# Design review of a minibinder for a Coriobacteriia phosphoesterase

## The starting design and its footprint

The target was a phosphoesterase from Coriobacteriia, possibly a single domain of the protein, and the binder was a 66-residue minibinder.

Target sequence: MLVGLVSDTHGTLPSGVARVFSRCQRILHAGDVGSLEVLRELESIAPADAVAGNMDGALTGVLDELLRVTLAGANVIVAHRLEEALRAHRASPADVLVVGHTHVPMVERREGVLVVNPGSVSRPRSAAGATVGVLEIAARGAIARIVAV

Starting binder sequence: MTLRLYRRSSKSSSWIFFLLVLVKSDDPEDIVYMVPKAIEIFGNDDAFGDDDDDGEYDYYKVEIVQ

All structures and effects described here came from computational prediction, and none was confirmed by experiment.

The binder's second strand paired with the target's last strand, with backbone hydrogen bonds from binder Leu20 and Leu22 to target Ala144 and Ala142. The binder's helix lay alongside, placing Met34, Ala38 and Phe42 against target Ile143, while binder Asp30 formed a salt bridge with target Arg140. The loop after the helix reached target Arg19 and Arg23 and set binder Phe48 against target Val20 and Val134.

Each trial mutated the best binder so far, the incumbent, and was judged against it.

## The paired strand and the helix

Trial 1 combined Leu20Val and Val21Asn in the second strand with Tyr33Ser in the helix, and was predicted to destabilize the complex severely. These binder positions had touched target Val107, Ile143 and Arg140, respectively, but the variant could not be placed reliably on the target. Putting a polar asparagine beside an isoleucine may have been costly, although the three mutations could not be separated.

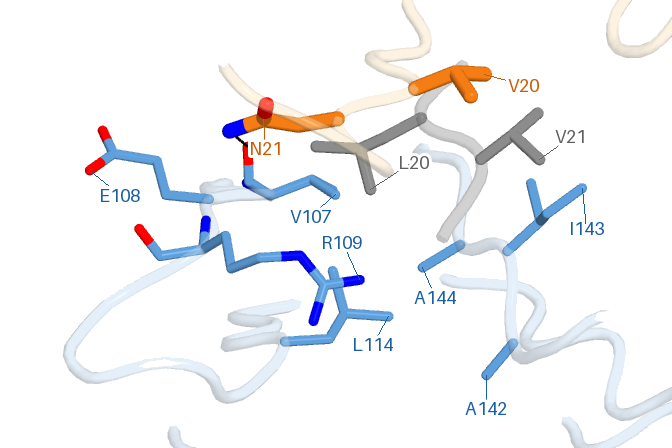
Leu20Val and Val21Asn near target Val107, Ala142, Ile143 and Ala144, with old side chains in gray, new ones in orange and target residues in blue. Dashes in these pictures mark polar contacts in a single prediction; only those that persist from model to model count as bonds in the text.

Trial 2 made Ala38Ile and Phe42Met in the helix and Asp45Ser in the loop. The predicted effect was strongly negative, again with no trustworthy pose. Binder Ala38 had rested on target Ile143, Phe42 had spanned target Leu2, Val134, Glu136, Ile143 and Arg145, and Asp45 had paired with target Arg23. Crowding at position 38, loss of the aromatic ring and loss of the charge were all plausible causes.

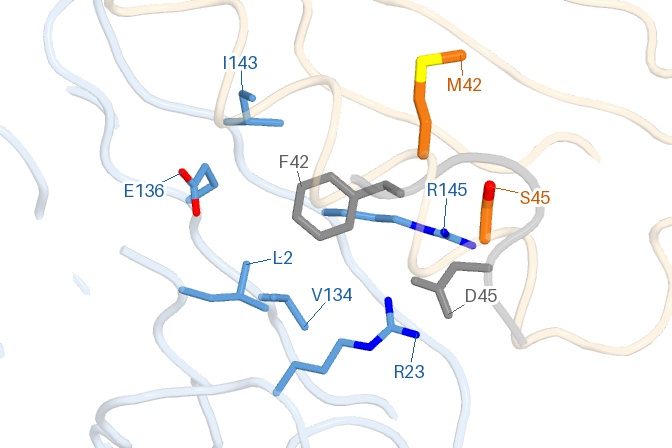
Phe42Met and Asp45Ser, with the variant laid onto the earlier design's pose, near target Arg23, Val134, Glu136, Ile143 and Arg145.

Trial 3 paired Leu20Ala in the second strand with Gly43Ala in the helix, and was predicted to improve binding greatly. Binder Ala20 gave up the contact with target Val107 but kept the backbone hydrogen bond to target Ala144, while position 43 had no persistent target contact before or after. The backbone hydrogen bond to target Arg145 from binder Phe42 disappeared and one from Phe18 appeared, and binder Ala47 and Phe48 settled against target Arg23. A smaller side chain may have let the strands seat better, and alanine generally favors a helix more than glycine does, but neither was tested alone. This variant became the incumbent.

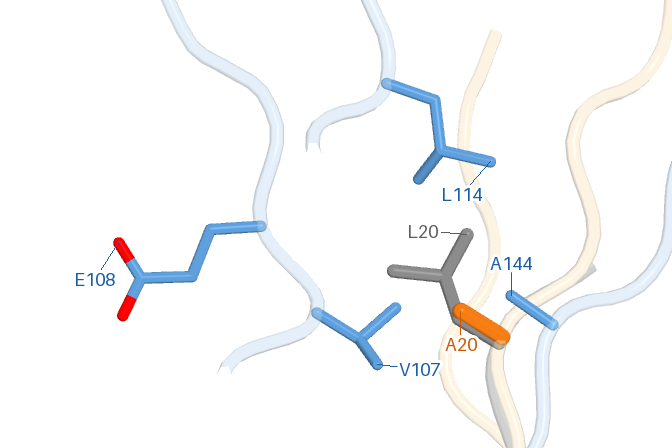
Leu20Ala beside target Val107, Glu108, Leu114 and Ala144.

## The helix and the following loop

In trial 4, Ala38Val in the helix joined Ala47Met and Asp51Tyr in the loop, and binding was predicted to weaken sharply. Binder Val38, though larger, only grazed target Ile143. Met47 stayed against target Arg23 but lost the backbone hydrogen bond to target Arg19. Tyr51 lay against target Arg19 and Val20, giving up the aspartate's salt bridge to Arg19 and its contacts with target Ala148 and Val149. Together with trial 2, this hinted that position 38 had little room for a branched side chain.

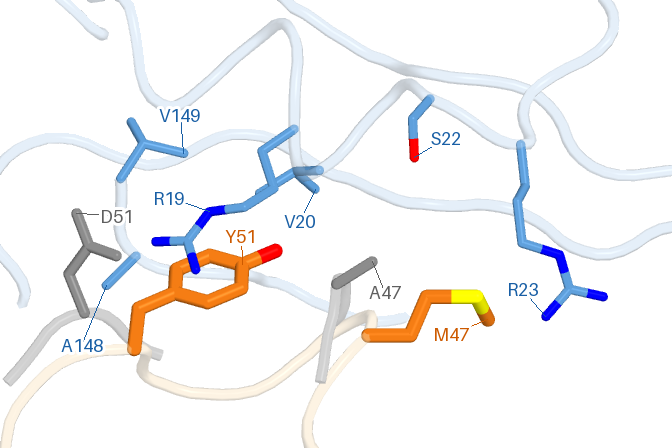
Asp51Tyr and Ala47Met near target Arg19, Val20, Arg23, Ala148 and Val149.

Trial 5 introduced Lys37Arg in the helix with Gly49Arg and Asp51Pro in the loop, and was predicted to stabilize the complex. Where the lysine had simply lain against target Glu136, binder Arg37 formed a salt bridge, still touching target Ala138. Arg49 kept the backbone hydrogen bond to target Arg19. Pro51 rested on target Ala148 but lost the salt bridge to Arg19 and the backbone bond to Ala148. The new ion pair was a plausible source of the gain, as was a stiffer loop. All three mutations were carried forward.

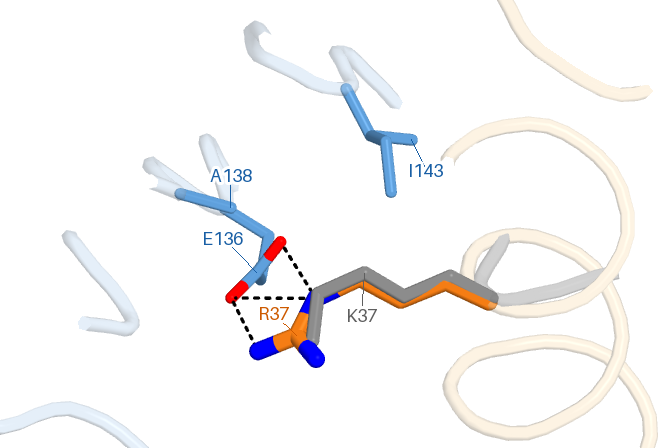
Lys37Arg with target Glu136, Ala138 and Ile143.

Trial 6, with Phe17Trp in the second strand and Asp45Glu and Phe48Leu in the loop, was predicted to impair binding heavily. Binder Phe17 had touched target Val107, Asp45 had paired with target Arg23, and Phe48 had covered target Val20, Arg23 and Val134. No dependable pose emerged, leaving the cause unresolved, but conserving charge and hydrophobic character had evidently not been enough.

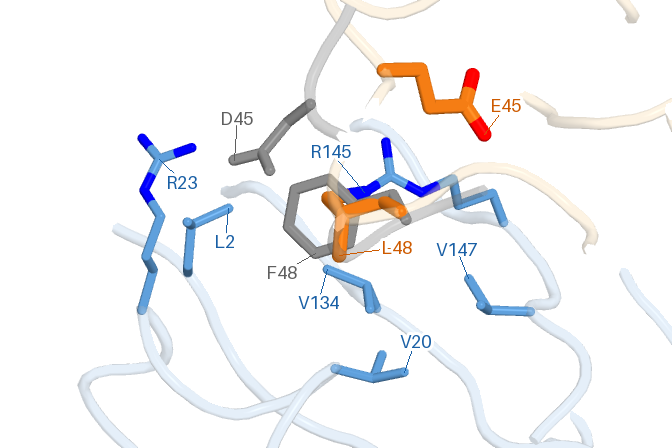
Phe48Leu and Asp45Glu near target Leu2, Val20, Arg23, Val134 and Arg145.

## The two binder strands and the loop

Trial 7 made Leu19Ala in the second strand and Asp46Pro in the loop, and was predicted to leave binding about unchanged. Binder Leu19 had lain against target Ile143 and Arg145, which alanine only brushed. Position 46 remained at the fringe of target Arg19. The leucine's contacts seemed dispensable, unless the proline compensated for them, and the incumbent stayed.

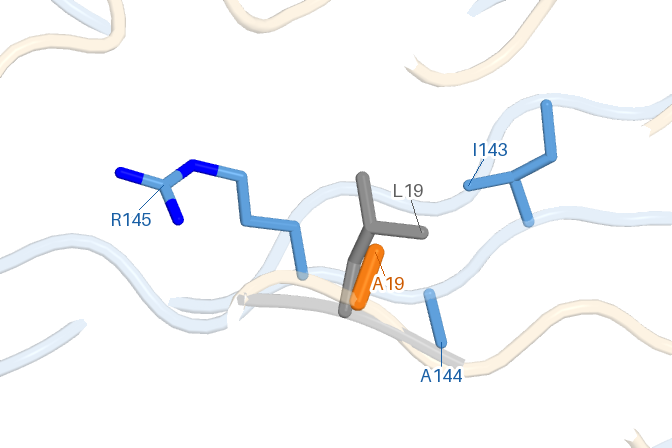
Leu19Ala beside target Ile143, Ala144 and Arg145.

Trial 8 combined Arg4Lys in the first strand with Pro36Arg in the helix, and the predicted effect was positive. Binder Lys4 exchanged the arginine's hydrogen bond to the backbone of target Val107 for a salt bridge with target Glu108. Position 36 made no lasting target contact in either form, but removing a proline may have steadied the helix. Either mutation could have helped, and both entered the incumbent.

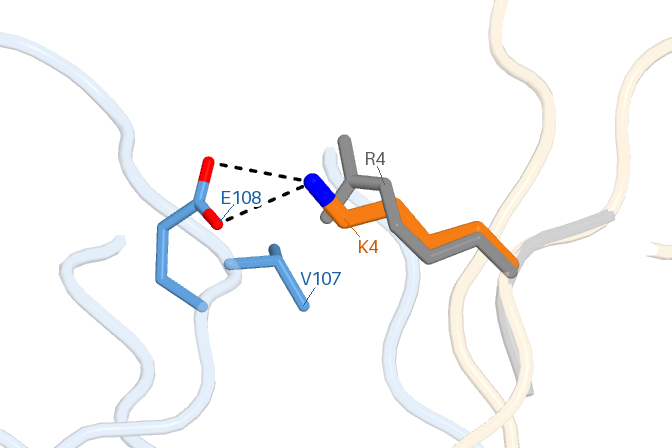
Arg4Lys near target Val107 and Glu108.

For trial 9, the reversion Lys4Arg came with Arg49Tyr and Pro51Tyr in the loop, and the predicted effect was neutral. Binder Arg4 left target Glu108 and returned to the Val107 backbone. Tyr49 preserved the backbone bond to target Arg19, while Tyr51 bonded through its backbone to target Ala148 and touched Val149. These contacts may have offset the lost salt bridge, or that bridge may have mattered little. The result also argued against blaming tyrosine at 51 alone for trial 4. Nothing was retained.

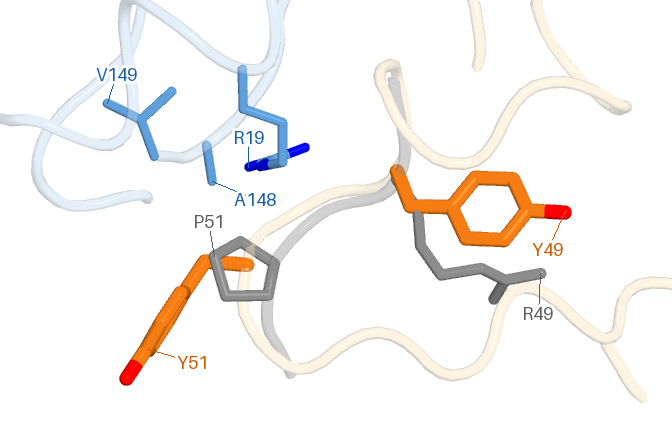
Pro51Tyr and Arg49Tyr near target Arg19, Ala148 and Val149.

## The surface around target Val134 and Arg145

Trial 10 put Phe42Met in the helix and Asp50Asn in the loop, and was predicted to destabilize the complex substantially. Binder Met42 held none of the ring's contacts with target Val134, Glu136, Ile143 and Arg145. Asn50 kept its hydrogen bond to the backbone of target Ala148 but, being uncharged, lost the salt bridge to Arg145. The pairing of binder Asp45 with target Arg23 also disappeared. Both mutations removed a partner of Arg145, so both were suspects.

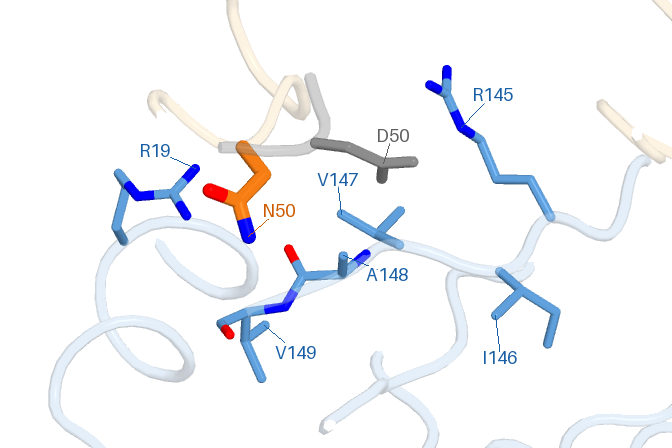
Asp50Asn among target Arg19, Arg145, Val147 and Ala148.

Trial 11 tested Ile41Val in the helix with Phe48Trp in the loop, and was predicted to weaken binding. The shorter binder Val41 hardly reached target Glu136, against which the isoleucine had rested. Trp48 gained target Leu2 and Val147 but lost Val20, and binder Phe18 lost its backbone bond to target Arg145 while Phe42 regained one. The bigger ring may have shifted its neighbors, although the trimming at 41 could also have been responsible.

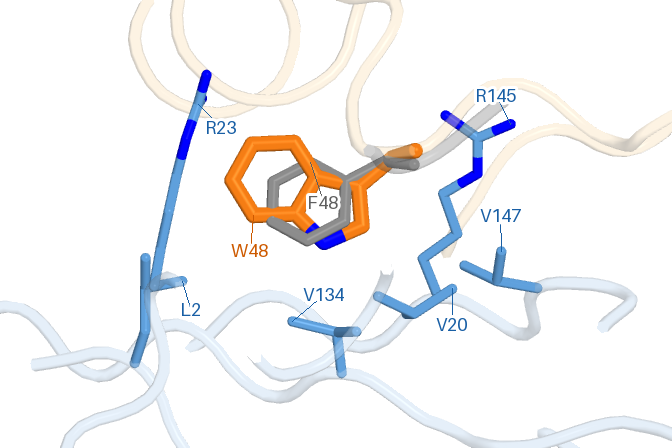
Phe48Trp among target Leu2, Val20, Arg23, Val134, Arg145 and Val147.

In trial 12, Thr2Tyr in the first strand accompanied Phe48Val in the loop, with a negative predicted effect. Binder Thr2 had only skimmed target Arg109 and Leu114, whereas tyrosine lay against both, touched Glu108 and hydrogen-bonded to the Val107 backbone. Binder Val48 kept the backbone bond to target Arg145 but no longer covered Val20, Arg23 or Val134. The added contacts at the edge apparently did not make up for uncovering this patch. With leucine, tryptophan and valine all appearing in poorer variants, phenylalanine looked the best fit at 48.

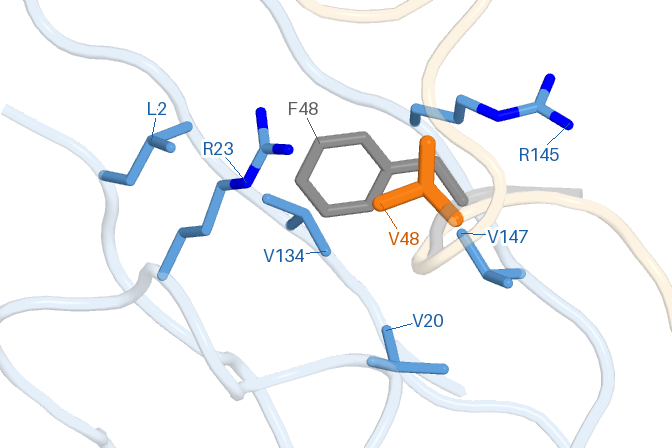
Phe48Val facing target Leu2, Val20, Arg23, Val134, Arg145 and Val147.

Trial 13 made Arg7Glu in the first strand and Arg49Leu in the loop, and was predicted to impair binding markedly. Binder Arg7 had sat close to the like-charged target Arg145, yet glutamate made only glancing contact and no salt bridge. Leu49 lost the backbone bond to target Arg19. The contacts did not readily explain so large a drop; two lost arginines may have altered the binder's own structure.

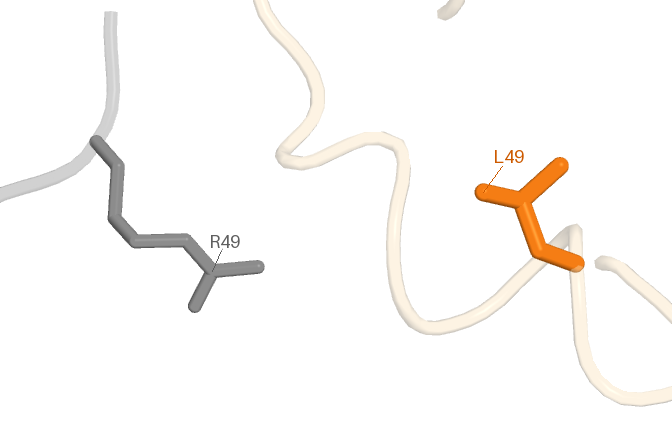
Arg49Leu, with the old binder laid onto the new pose and no target residue close enough to be drawn.

With Phe42Tyr in the helix and Asp46Ser in the loop, trial 14 was predicted to weaken binding greatly. Binder Tyr42 retained target Arg145 but lost Val134, Glu136 and Ile143, and Ser46 lost the aspartate's faint contact with target Arg19. Since position 46 had accepted proline, suspicion fell mainly on the tyrosine, whose hydroxyl may have fitted poorly against this partly nonpolar surface.

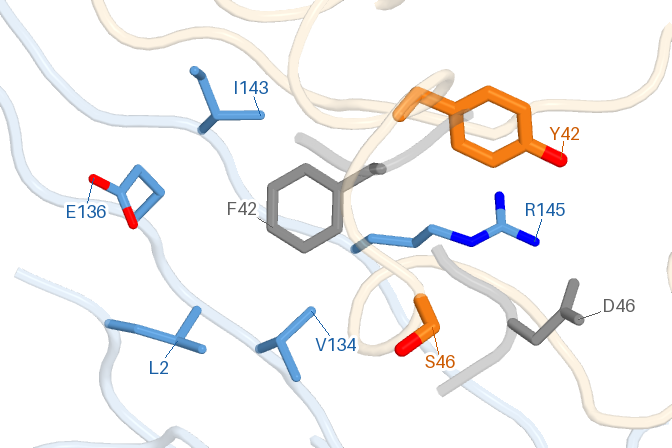
Phe42Tyr and Asp46Ser, with target Leu2, Val134, Glu136, Ile143 and Arg145.

## The loop along the target's C-terminus

Trial 15 brought together Met1Phe in the first strand and Arg49Gln and Asp50Val in the loop, and its predicted effect was strongly negative. Binder position 1 remained marginal to target Arg109, and Gln49 preserved the backbone bond to target Arg19. Val50 still touched target Ala148 but lost both the hydrogen bond to its backbone and the salt bridge to target Arg145. As in trial 10, the missing carboxylate was a likely contributor.

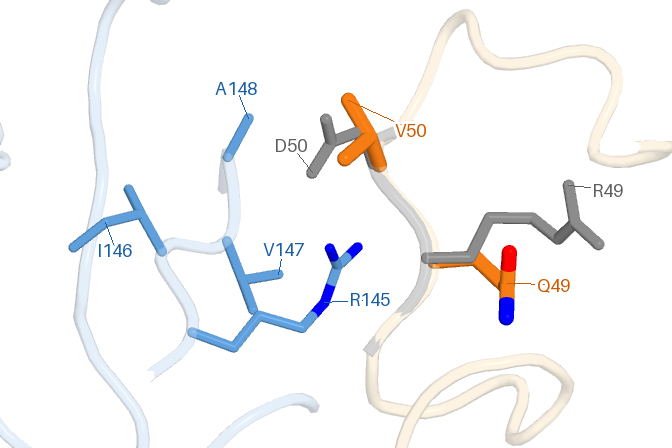
Asp50Val and Arg49Gln, with target Arg145, Ile146, Val147 and Ala148.

Trial 16 paired Val21Met in the second strand with Pro51Glu in the loop, and was predicted to leave the complex about as stable as before. Binder Met21 lay on target Ile143 as valine had. Glu51 restored the salt bridge to target Arg19, the backbone bond to Ala148 and the contact with Val149, while binder Leu22 and Met34 lost contact with target Ala142 and Ala138, respectively. With no net gain, the incumbent stood.

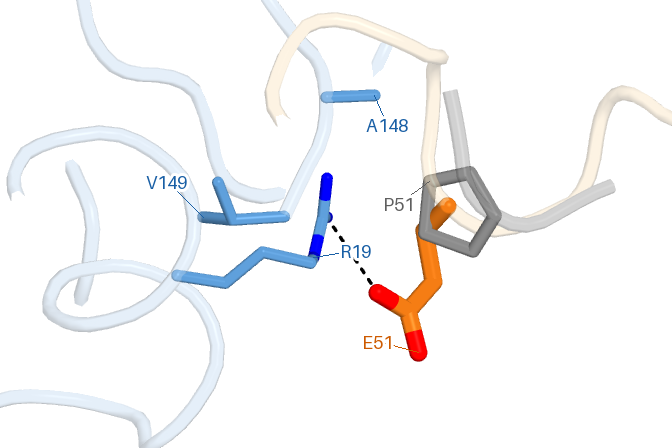
Pro51Glu near target Arg19, Ala148 and Val149.

## The resulting complex

The best design was the one from trial 8, carrying Arg4Lys, Leu20Ala, Pro36Arg, Lys37Arg, Gly43Ala, Gly49Arg and Asp51Pro. It was predicted to bind far better than the starting design, and its interface was modelled with confidence.

Final binder sequence: MTLKLYRRSSKSSSWIFFLAVLVKSDDPEDIVYMVRRAIEIFANDDAFRDPDDDGEYDYYKVEIVQ

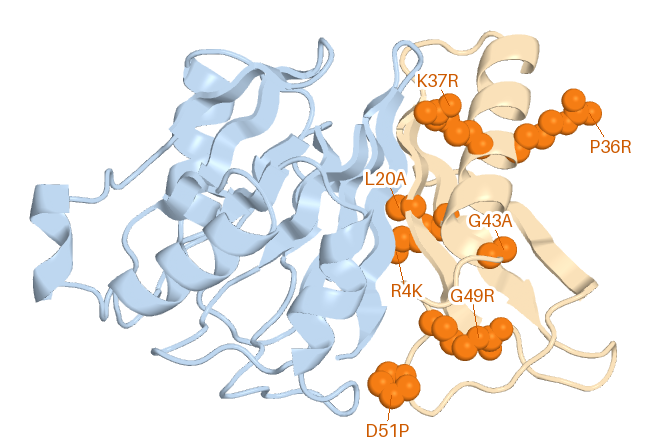
The whole final complex, with the target in pale blue, the binder in pale orange and the side chains that differ from the start as orange spheres.

## What the target wants from a binder

Every trial changed several residues, so these preferences are inferences. The predictions favored a binder strand paired with target Ala142 and Ala144, with a small residue at binder position 20 and a nonpolar one at 21. Beside it they favored a helix with alanine at 38 against target Ile143, and with neither proline at 36 nor glycine at 43. Binder Met34 also contacted this region broadly but was never varied.

The most consistent preference was for phenylalanine at both 42 and 48, covering target Val20, Val134 and Ile143 and the adjacent arginines. Around these rings, the predictions favored complementary charges: binder Asp50 for target Arg145, Asp45 for Arg23, Arg37 for Glu136 and, less certainly, Lys4 for Glu108. The pairing of binder Asp30 with target Arg140 persisted but went untested. Binder positions 19, 46 and 51 appeared more tolerant, and 49 accepted arginine or tyrosine with its backbone bond to target Arg19 intact.

The predictions argued against replacing either phenylalanine, even conservatively, putting a branched residue at 38, or altering Asp45 or Asp50. They also gave no support to reversing the charge of Arg7 simply because it sat near a target arginine.